# Side-chain changes in a minibinder against DNA-3-methyladenine glycosylase I

The target is DNA-3-methyladenine glycosylase I from Chloroflexota.

Target sequence: MEATETTDQAHDHRAPQQIVPQRTGDYLEVMSKAIFQTGISWKVVENKWPGIHDAFRGFDHRLVASFNEAELAELSADPRVIRNRRKIEAIVDNARTMLDLEEQHGGFQNYLRSHGDFDATVAELRKRFKFLGEMGCFYFLYVVGEEVPSYEDWCRSRGREPMTAAAPKGA

Starting minibinder: QSLYEYLQSLAKRKMREAIEEIERRSSSSSSSNKKQRQKASFEIFFSMWPLRNELKKALKDRGVEDAEEIVAEIFKRIQ

The predicted pose of the binder on its target:
């Protein structure tokens, strides 16, 4: 595990800029970025994002939802994307899910706000969308401007005291 | 000390260092409103992302089949 210390010093974990979604494709784009970031440096994903954006047809959720096997194969071989077939398939499936949910709720924002609180929203997202863990949900909700708990509240809702910069005595 | 306890101690130390840095940056911005607190909290929440990814890779490279579950458990108790 000796390599972990050098990577921590090189990382920039600054919060991304939040957006005000204008269409369902904006939600798909942010969710897809969270998925690609799983297990990969955020800087790498950000550097590749213009190419990924173009390869996914600007994340128009209706176009992405319509991708067939030939389009999936082309995308999976495209050097502009992060070539992970499972993530790419998940993104297409997620676009189909977003299309269905926006129809059912009269808009995707209405779907997101129909669950009552953060924990219920995360549970719903993880049930319906592929490749999206708890941290991916937090990333997604934060970036699209939905309410997320503070670190302190998140810790306490899980029965833990938040960690502070100072080490606790007797710990 | 077991490997699990060692990894938890390492993760805790790295997270305290990250919190110190994030709080230093927040103090220099002169605001403690709700939006700034959420931004700082996001950065604390994700401060361990690189370490999580490196641990998963290292465990998988060593043939540990439940690497993702092990790493998730380490960080569930910390974050």
């Amino acid at each position: 595990m000796e390599a972990t210390e050098t990577t921590d010093q090189a990382h920039d974990h600054r919060a991304p800029q939040q957006i005000v979604p204008q269409r369902t494709g904006d939600y798909l784009e942010v969710m897809s970025k969270a998925i690609f970031q799983t297990g990969i440096s955020w800087k790498v994903v950000e550097n590749k994002w213009p190419g990924i954006h173009d390869a996914f047809r600007g994340f128009d959720h209706r176009l992405v939802a319509s991708f067939n096997e030939a389009e999936l194969a082309e995308l999976s071989a495209d050097p502009r994307v992060i070539r992970n077939r499972r993530k790419i398939e998940a993104i297409v499936d997620n676009a189909r899910t977003m299309l269905d949910l926006e129809e059912q709720h009269g808009g995707f924002q209405n779907y997101l706000r129909s669950h009552g609180d953060f924990d219920a929203t995360v549970a719903e997202l993880r049930k319906r969308f592929k490749f999206l863990g708890e941290m991916g949900c937090f990333y997604f909700l934060y970036v699209v401007g939905e309410e997320v708990p503070s670190y302190e509240d998140w810790c306490r809702s899980r029965g833990r005291e938040p960690m502070t910069a100072a080490a606790p005595k007797g710990a | 000390q077991s490997l699990y306890e060692y990894l938890q101690s390492l993760a805790k130390r790295k997270m305290r260092e990250a919190i110190e840095e994030i709080e230093r940056r927040s103090s220099s911005s002169s605001s403690s409103n709700k939006k700034q607190r959420q931004k700082a909290s996001f950065e604390i929440f994700f401060s361990m992302w690189p370490l999580r990814n490196e641990l998963k890779k290292a465990l998988k490279d060593r043939g540990v089949e439940d690497a993702e579950e092990i790493v998730a458990e380490i960080f569930k108790r910390i974050q």

All structures and binding effects here are predicted rather than measured, and may be mistaken.

## F to Y at position 46 and P to E at position 50

In the binder's second helix, F46 lies against target W42, M135, F138 and Y139, while P50 has no lasting contact. Once both changes are made, the binder is predicted to grip more tightly than the starting design, and it becomes the incumbent. Y46 meets target P16, W42 and Y139, and E50 reaches W42. Removing a proline may also steady the helix, although this step cannot divide the credit.

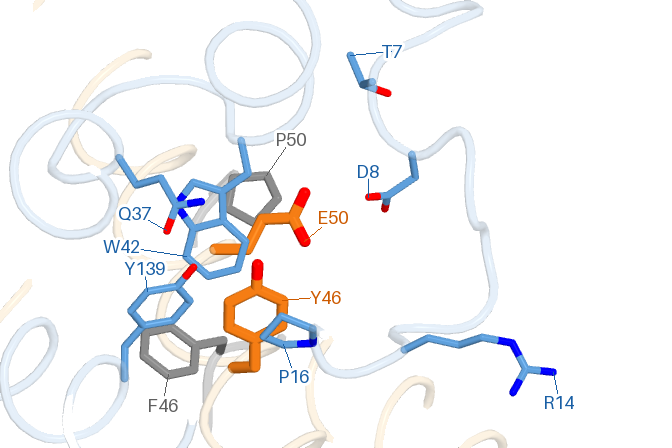
F to Y at position 46 and P to E at position 50 near target P16, W42 and Y139, with old side chains gray, new ones orange and target residues blue. Only one of the repeated predictions is pictured each time, with dashes for its possible hydrogen bonds; the text goes by what most predictions agree on, which may be fewer bonds.

## Y to F at position 46

This change takes the hydroxyl off the ring touching target P16, W42 and Y139. Following it, the target is predicted to be bound worse than by the incumbent. F46 only grazes target R14, so with these neighbors tyrosine seems to seat the ring better, and it stays.

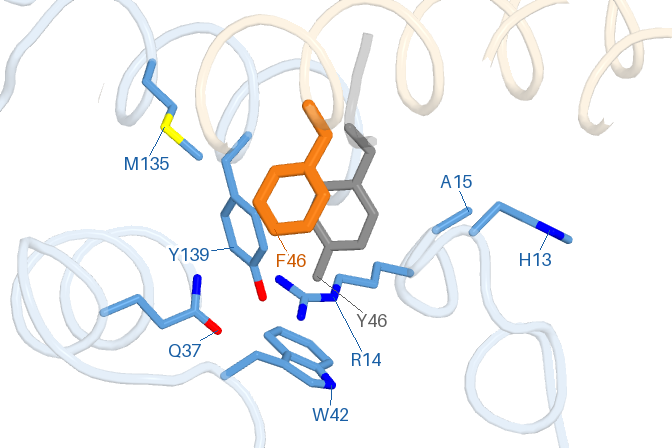
Y to F at position 46, with target R14, W42 and Y139.

## S to L at position 41, K to Q at position 76 and Q to W at position 79

Binder S41 touches target S150 and hydrogen-bonds to the Y151 backbone. Near the binder's C terminus, K76 bonds through its backbone to target R160, and Q79 rests on W154. The predicted effect is strongly unfavorable for binding. Q76 keeps its bond, and L41 and W79 both reach target Y151 and W154, but L41 loses the serine's hydrogen bond. That loss, or crowding between the larger side chains, may outweigh the added contact.

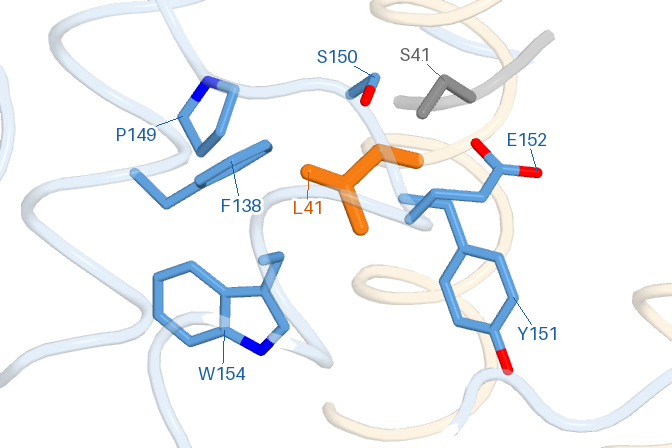
S to L at position 41, with target F138, P149, S150, Y151 and W154.

## F to N at position 42

Binder F42 sits among target A15, P16, F138, Y139 and Y142. With asparagine in place, predicted binding falls sharply. N42 retains only F138 and Y142, suggesting that a small amide fills this largely nonpolar site poorly.

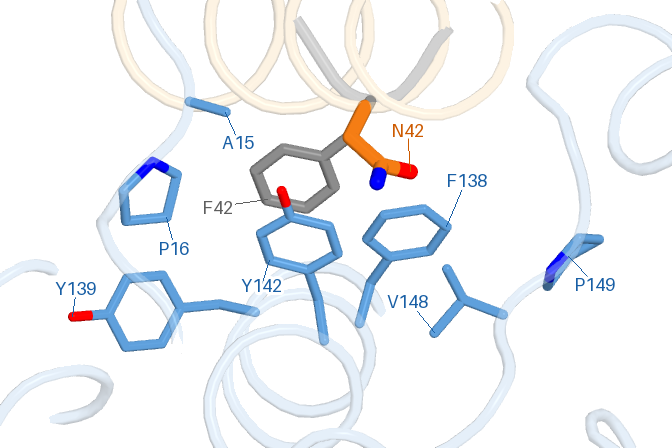
F to N at position 42, with target A15, P16, F138, Y139 and Y142.

## F to Y at position 45 and I to R at position 78

Binder F45 contacts target M135, F138 and W154, and I78 in the third helix contacts M163. Once these changes are made, the binder is expected to hold more loosely than the incumbent. Y45 keeps the same partners, while R78 has no stable one. Either a hydroxyl in nonpolar surroundings or the lost methionine contact could be responsible.

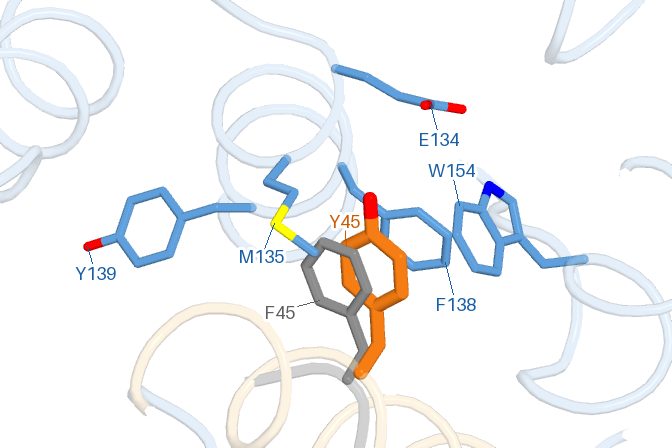
F to Y at position 45, with target M135, F138 and W154.

## A to E at position 72

A72, in the binder's third helix, makes no persistent contact with the target. Following the change, the target is predicted to be bound better, and this design becomes the incumbent. E72 also stays clear of the target, so the contacts do not explain the gain.

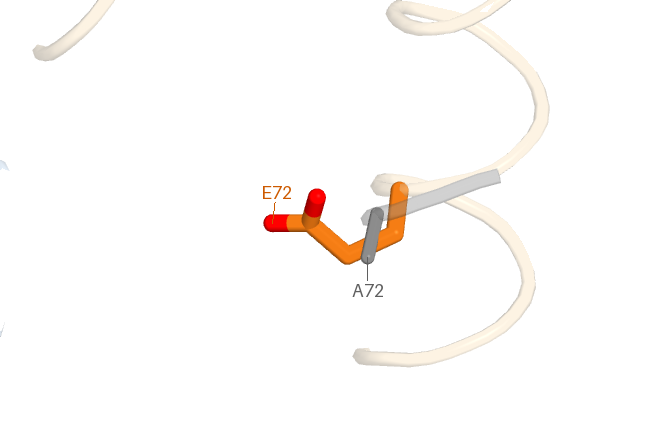
A to E at position 72, with no target residue near enough to draw.

## W to Y at position 49 and K to Q at position 57

In the binder's second helix, W49 spans target A34, W42, M135, G136 and Y139, and K57 touches I40. The computed effect is unfavorable for binding. The binder shifts on the target, Y49 keeps only M135, Q57 is left without a regular partner, and the first helix loses contacts with target H13. In this setting, the smaller ring may anchor the helix less well.

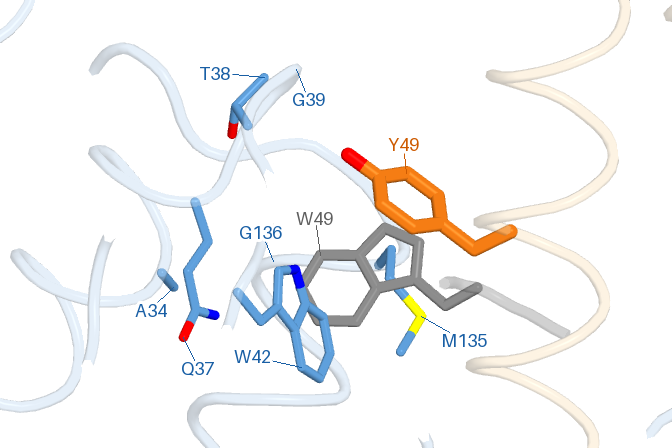
W to Y at position 49, with target A34, W42, M135 and G136.

## F to H at position 42, Y to F at position 46 and W to Y at position 49

These rings line one face of the binder's second helix. F42 and Y46 share target A15, P16 and Y139, F42 also meets F138 and Y142, and W49 covers the patch around W42 and M135. With all three changes in place, predicted binding rises, and they are carried forward.

H42 touches target Y142 and V148 and hydrogen-bonds to the P149 backbone. F46 takes up F138 and Y142 alongside the tyrosine's former partners, while Y49 holds W42, M135 and G136. Both F46 and Y49 appeared in earlier losing steps, so the rings probably work as a set, with F46 occupying space that F42 vacates.

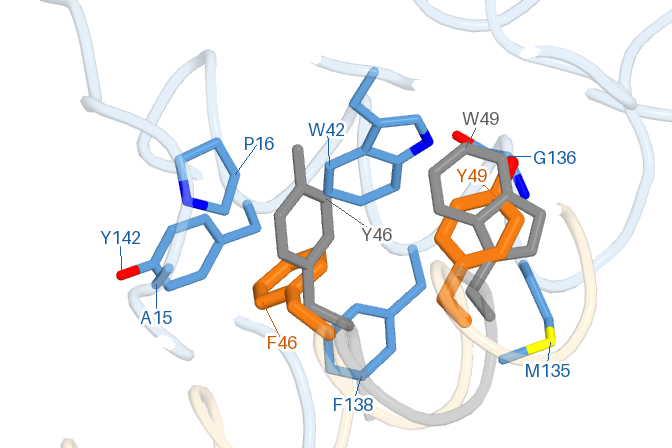
Y to F at position 46 and W to Y at position 49, with target P16, W42, M135, F138 and Y142.

## E to L at position 43 and Y to H at position 49

Binder E43 lies against target H13 and R14, and Y49 against W42, M135 and G136. Once both are replaced, the modelled grip is much looser than the incumbent's. L43 keeps its neighbors and adds A15, but H49 only brushes M135. Histidine may be too small for that patch, and leucine removes a negative charge beside target R14.

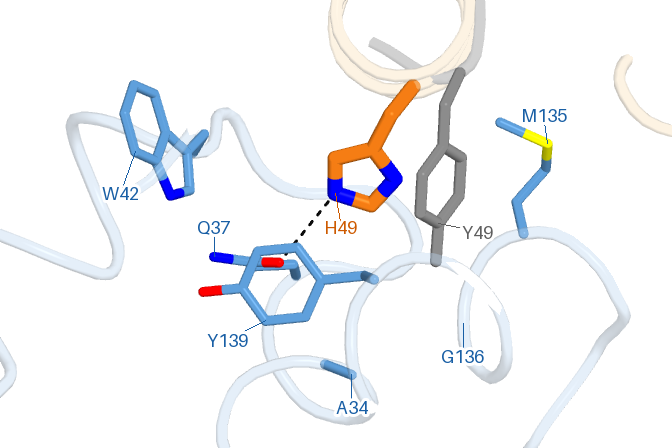
Y to H at position 49, with target W42, M135 and G136.

## A to T at position 18 and A to Y at position 58

A18 in the binder's first helix touches target H13, whereas A58 has no regular partner. Following these changes, the target is predicted to be bound about as well as by the incumbent, which is retained. T18 still meets H13 and Y58 finds no lasting contact, so the extra bulk apparently offers little.

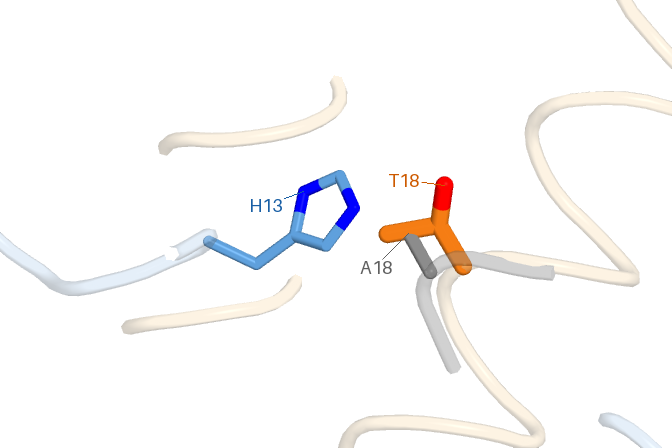
A to T at position 18, beside target H13.

## S to Q at position 41

Binder S41 now hydrogen-bonds to target E152 and the Y151 backbone. The predicted effect of glutamine is roughly neutral for binding, and serine stays. Q41 lies along target S150 to E152 and bonds to the backbones of Y151 and E152, suggesting that a longer polar side chain can do the same job.

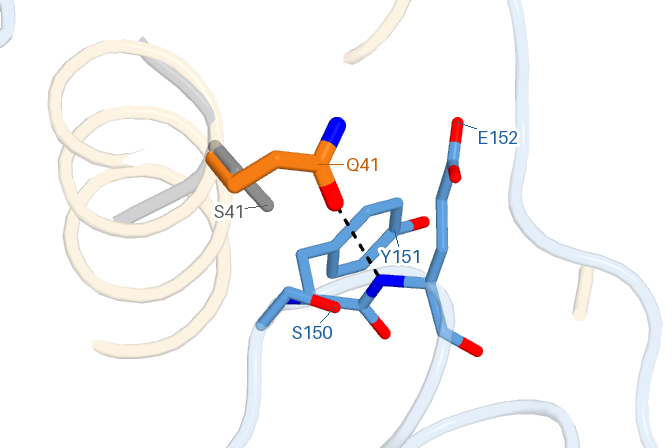
S to Q at position 41, with target S150, Y151 and E152.

## K to E at position 39 and L to D at position 55

Binder K39 sits near the similarly charged target R14, and L55 has no sustained target contact. With both changes in place, predicted binding falls steeply. The complex cannot be modelled reliably, so no new contacts can be assigned. Glutamate would seem to suit R14, but aspartate favors helices poorly and may disturb the binder's fold at position 55.

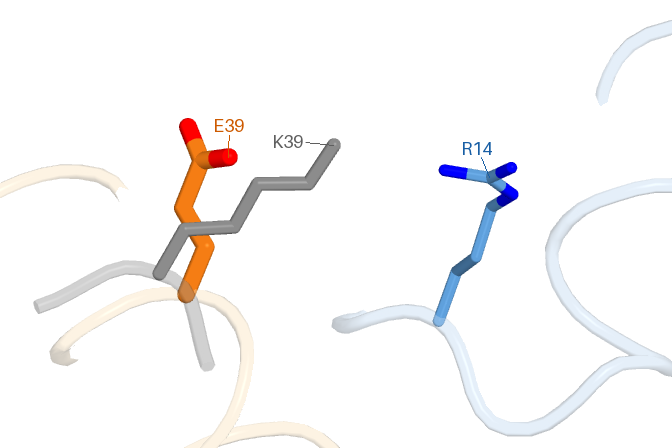
K to E at position 39, with target R14.

## E to D at position 23 and S to T at position 41

E23 in the binder's first helix skims target A165, and S41 bonds to target Y151 and E152. Once both are changed, the binder is predicted to grip more loosely than the incumbent. D23 still skims A165, and T41 keeps the bonds while adding S150. The contacts give no clear cause, though both new residues are relatively poor helix formers.

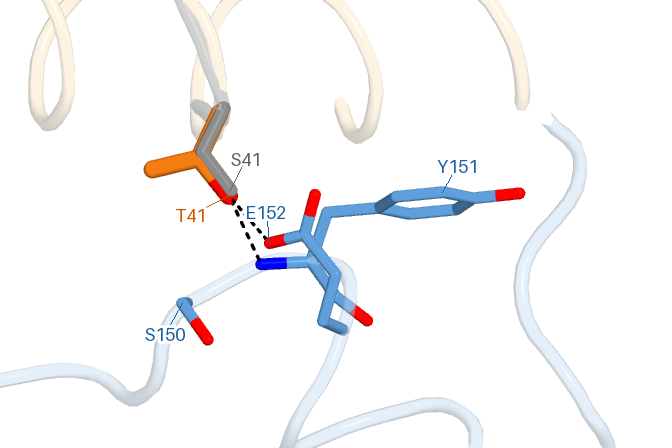
S to T at position 41, with target S150, Y151 and E152.

## R to W at position 52 and N to A at position 53

Binder R52 touches target M135 close to the positive R160, and N53 hydrogen-bonds to the backbones of target Q37 and G39. Following the changes, the target is expected to be bound worse than by the incumbent. W52 keeps M135 and removes the charge repulsion, but A53 only grazes the target loop. The lost hydrogen bonds are a plausible cause, although tryptophan's bulk may contribute.

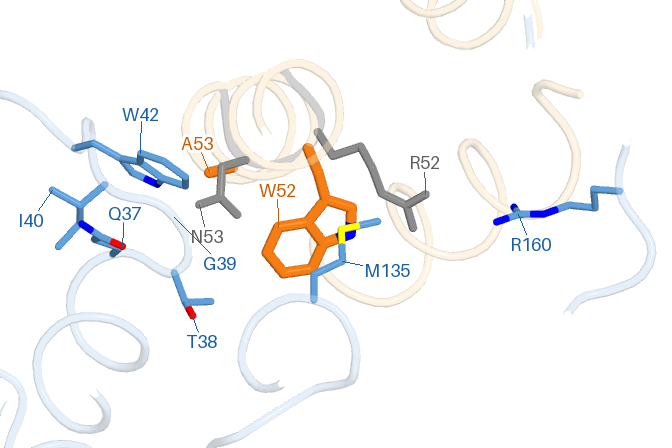
R to W at position 52 and N to A at position 53, with target Q37, G39, M135 and R160.

## L to A at position 3, E to G at position 20 and S to L at position 41

In the binder's first helix, L3 has no stable target contact and E20 touches target A165, while S41 in the second bonds to Y151 and E152. The computed effect is strongly unfavorable for binding, and no dependable binding position emerges. Leucine at 41 again accompanies a large loss, but glycine at 20 or the smaller residue at 3 could also weaken the fold.

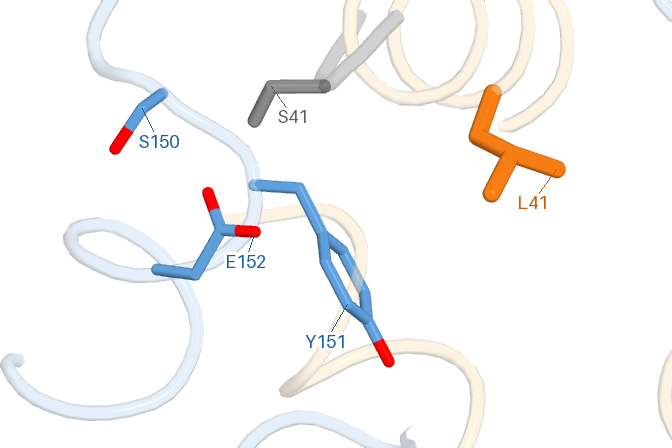
S to L at position 41, overlaid on the earlier design's pose, with target S150, Y151 and E152.

## R to V at position 16, A to Q at position 18 and I to L at position 22

Along the binder's first helix, R16 contacts target A165 and A167, and A18 and I22 contact H13. With these changes in place, predicted binding drops substantially. V16 keeps only A165, Q18 and L22 lose H13, and binder R25 loses its bonds to the target D12 and H13 backbones. The helix appears to release the target's N-terminal loop, though no single change can be blamed.

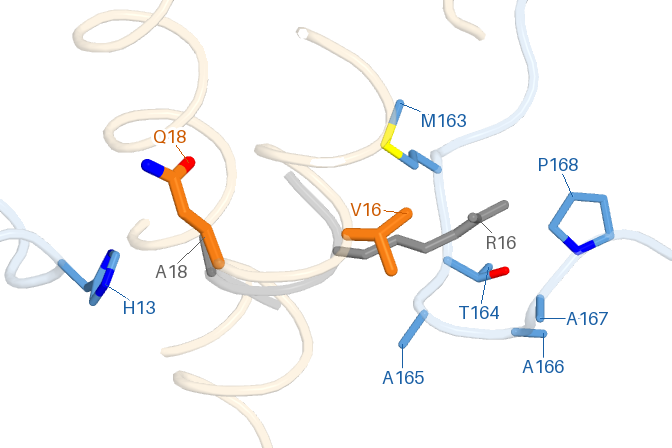
R to V at position 16 and A to Q at position 18, with target H13, A165 and A167.

## R to M at position 52 and K to Q at position 57

Binder R52 contacts target M135 near R160, and K57 lightly brushes target G39, I40 and S41. Once both changes are made, the binder is predicted to grip more tightly, and it replaces the incumbent. M52 keeps M135 without the repulsion, this time with N53 intact. Q57 settles against target I40 and S41 and bonds to the latter's backbone. Either change may help, and Q57's lack of contact in its earlier appearance suggests that it depends on how the binder sits.

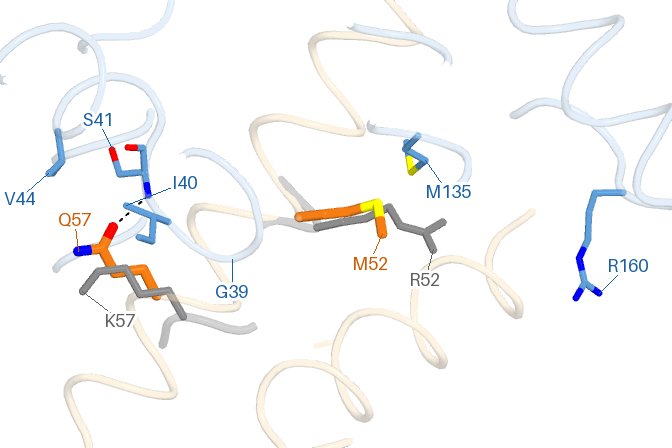
R to M at position 52 and K to Q at position 57, with target I40, S41, M135 and R160.

## The resulting design

This incumbent is the best design overall and is predicted to bind far better than the start. It carries H42, Y49, E50, M52, Q57 and E72, with position 46 restored to phenylalanine.

Final sequence: QSLYEYLQSLAKRKMREAIEEIERRSSSSSSSNKKQRQKASHEIFFSMYELMNELKQALKDRGVEDAEEIVEEIFKRIQ

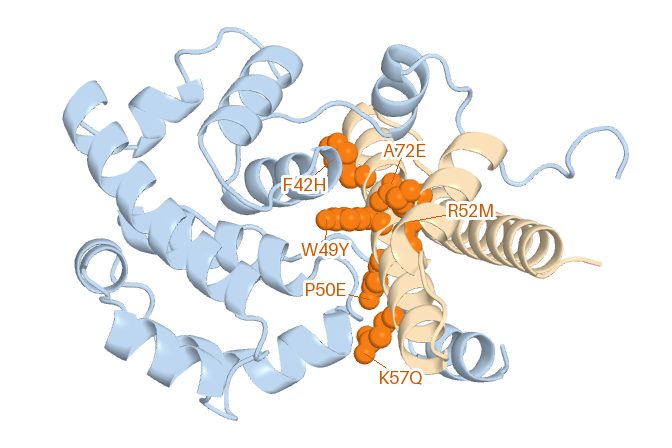
The whole final complex, with the target pale blue, the binder pale orange and side chains that differ from the start as orange spheres.

## What the target wants from a binder

The predictions favor a row of rings on the binder's second helix. F45 covers target M135, F138 and W154, F46 fills the site among P16, W42, F138, Y139 and Y142, and Y49 meets W42 and M135. H42 completes the row with a hydrogen bond to the target P149 backbone. These choices appear coupled, since tyrosine is preferred at 46 beside F42 and W49, while phenylalanine serves well beside H42 and Y49.

Around this core, the favored designs have serine or glutamine at 41, asparagine at 53 and glutamine at 57, all bonding to target backbone. They also have E43 beside target R14, E50 against W42 and an uncharged M52 on M135. Binder A18 and I22 hold target H13, while R16, I19 and I78 cover the stretch from M163 to A165. E72 is favored without any evident contact.

The predictions argue most directly against asparagine at 42. Histidine at 49, leucine at 41, alanine at 53, arginine at 78, and glycine or aspartate within the helices also warrant caution, though each is seen only alongside other changes.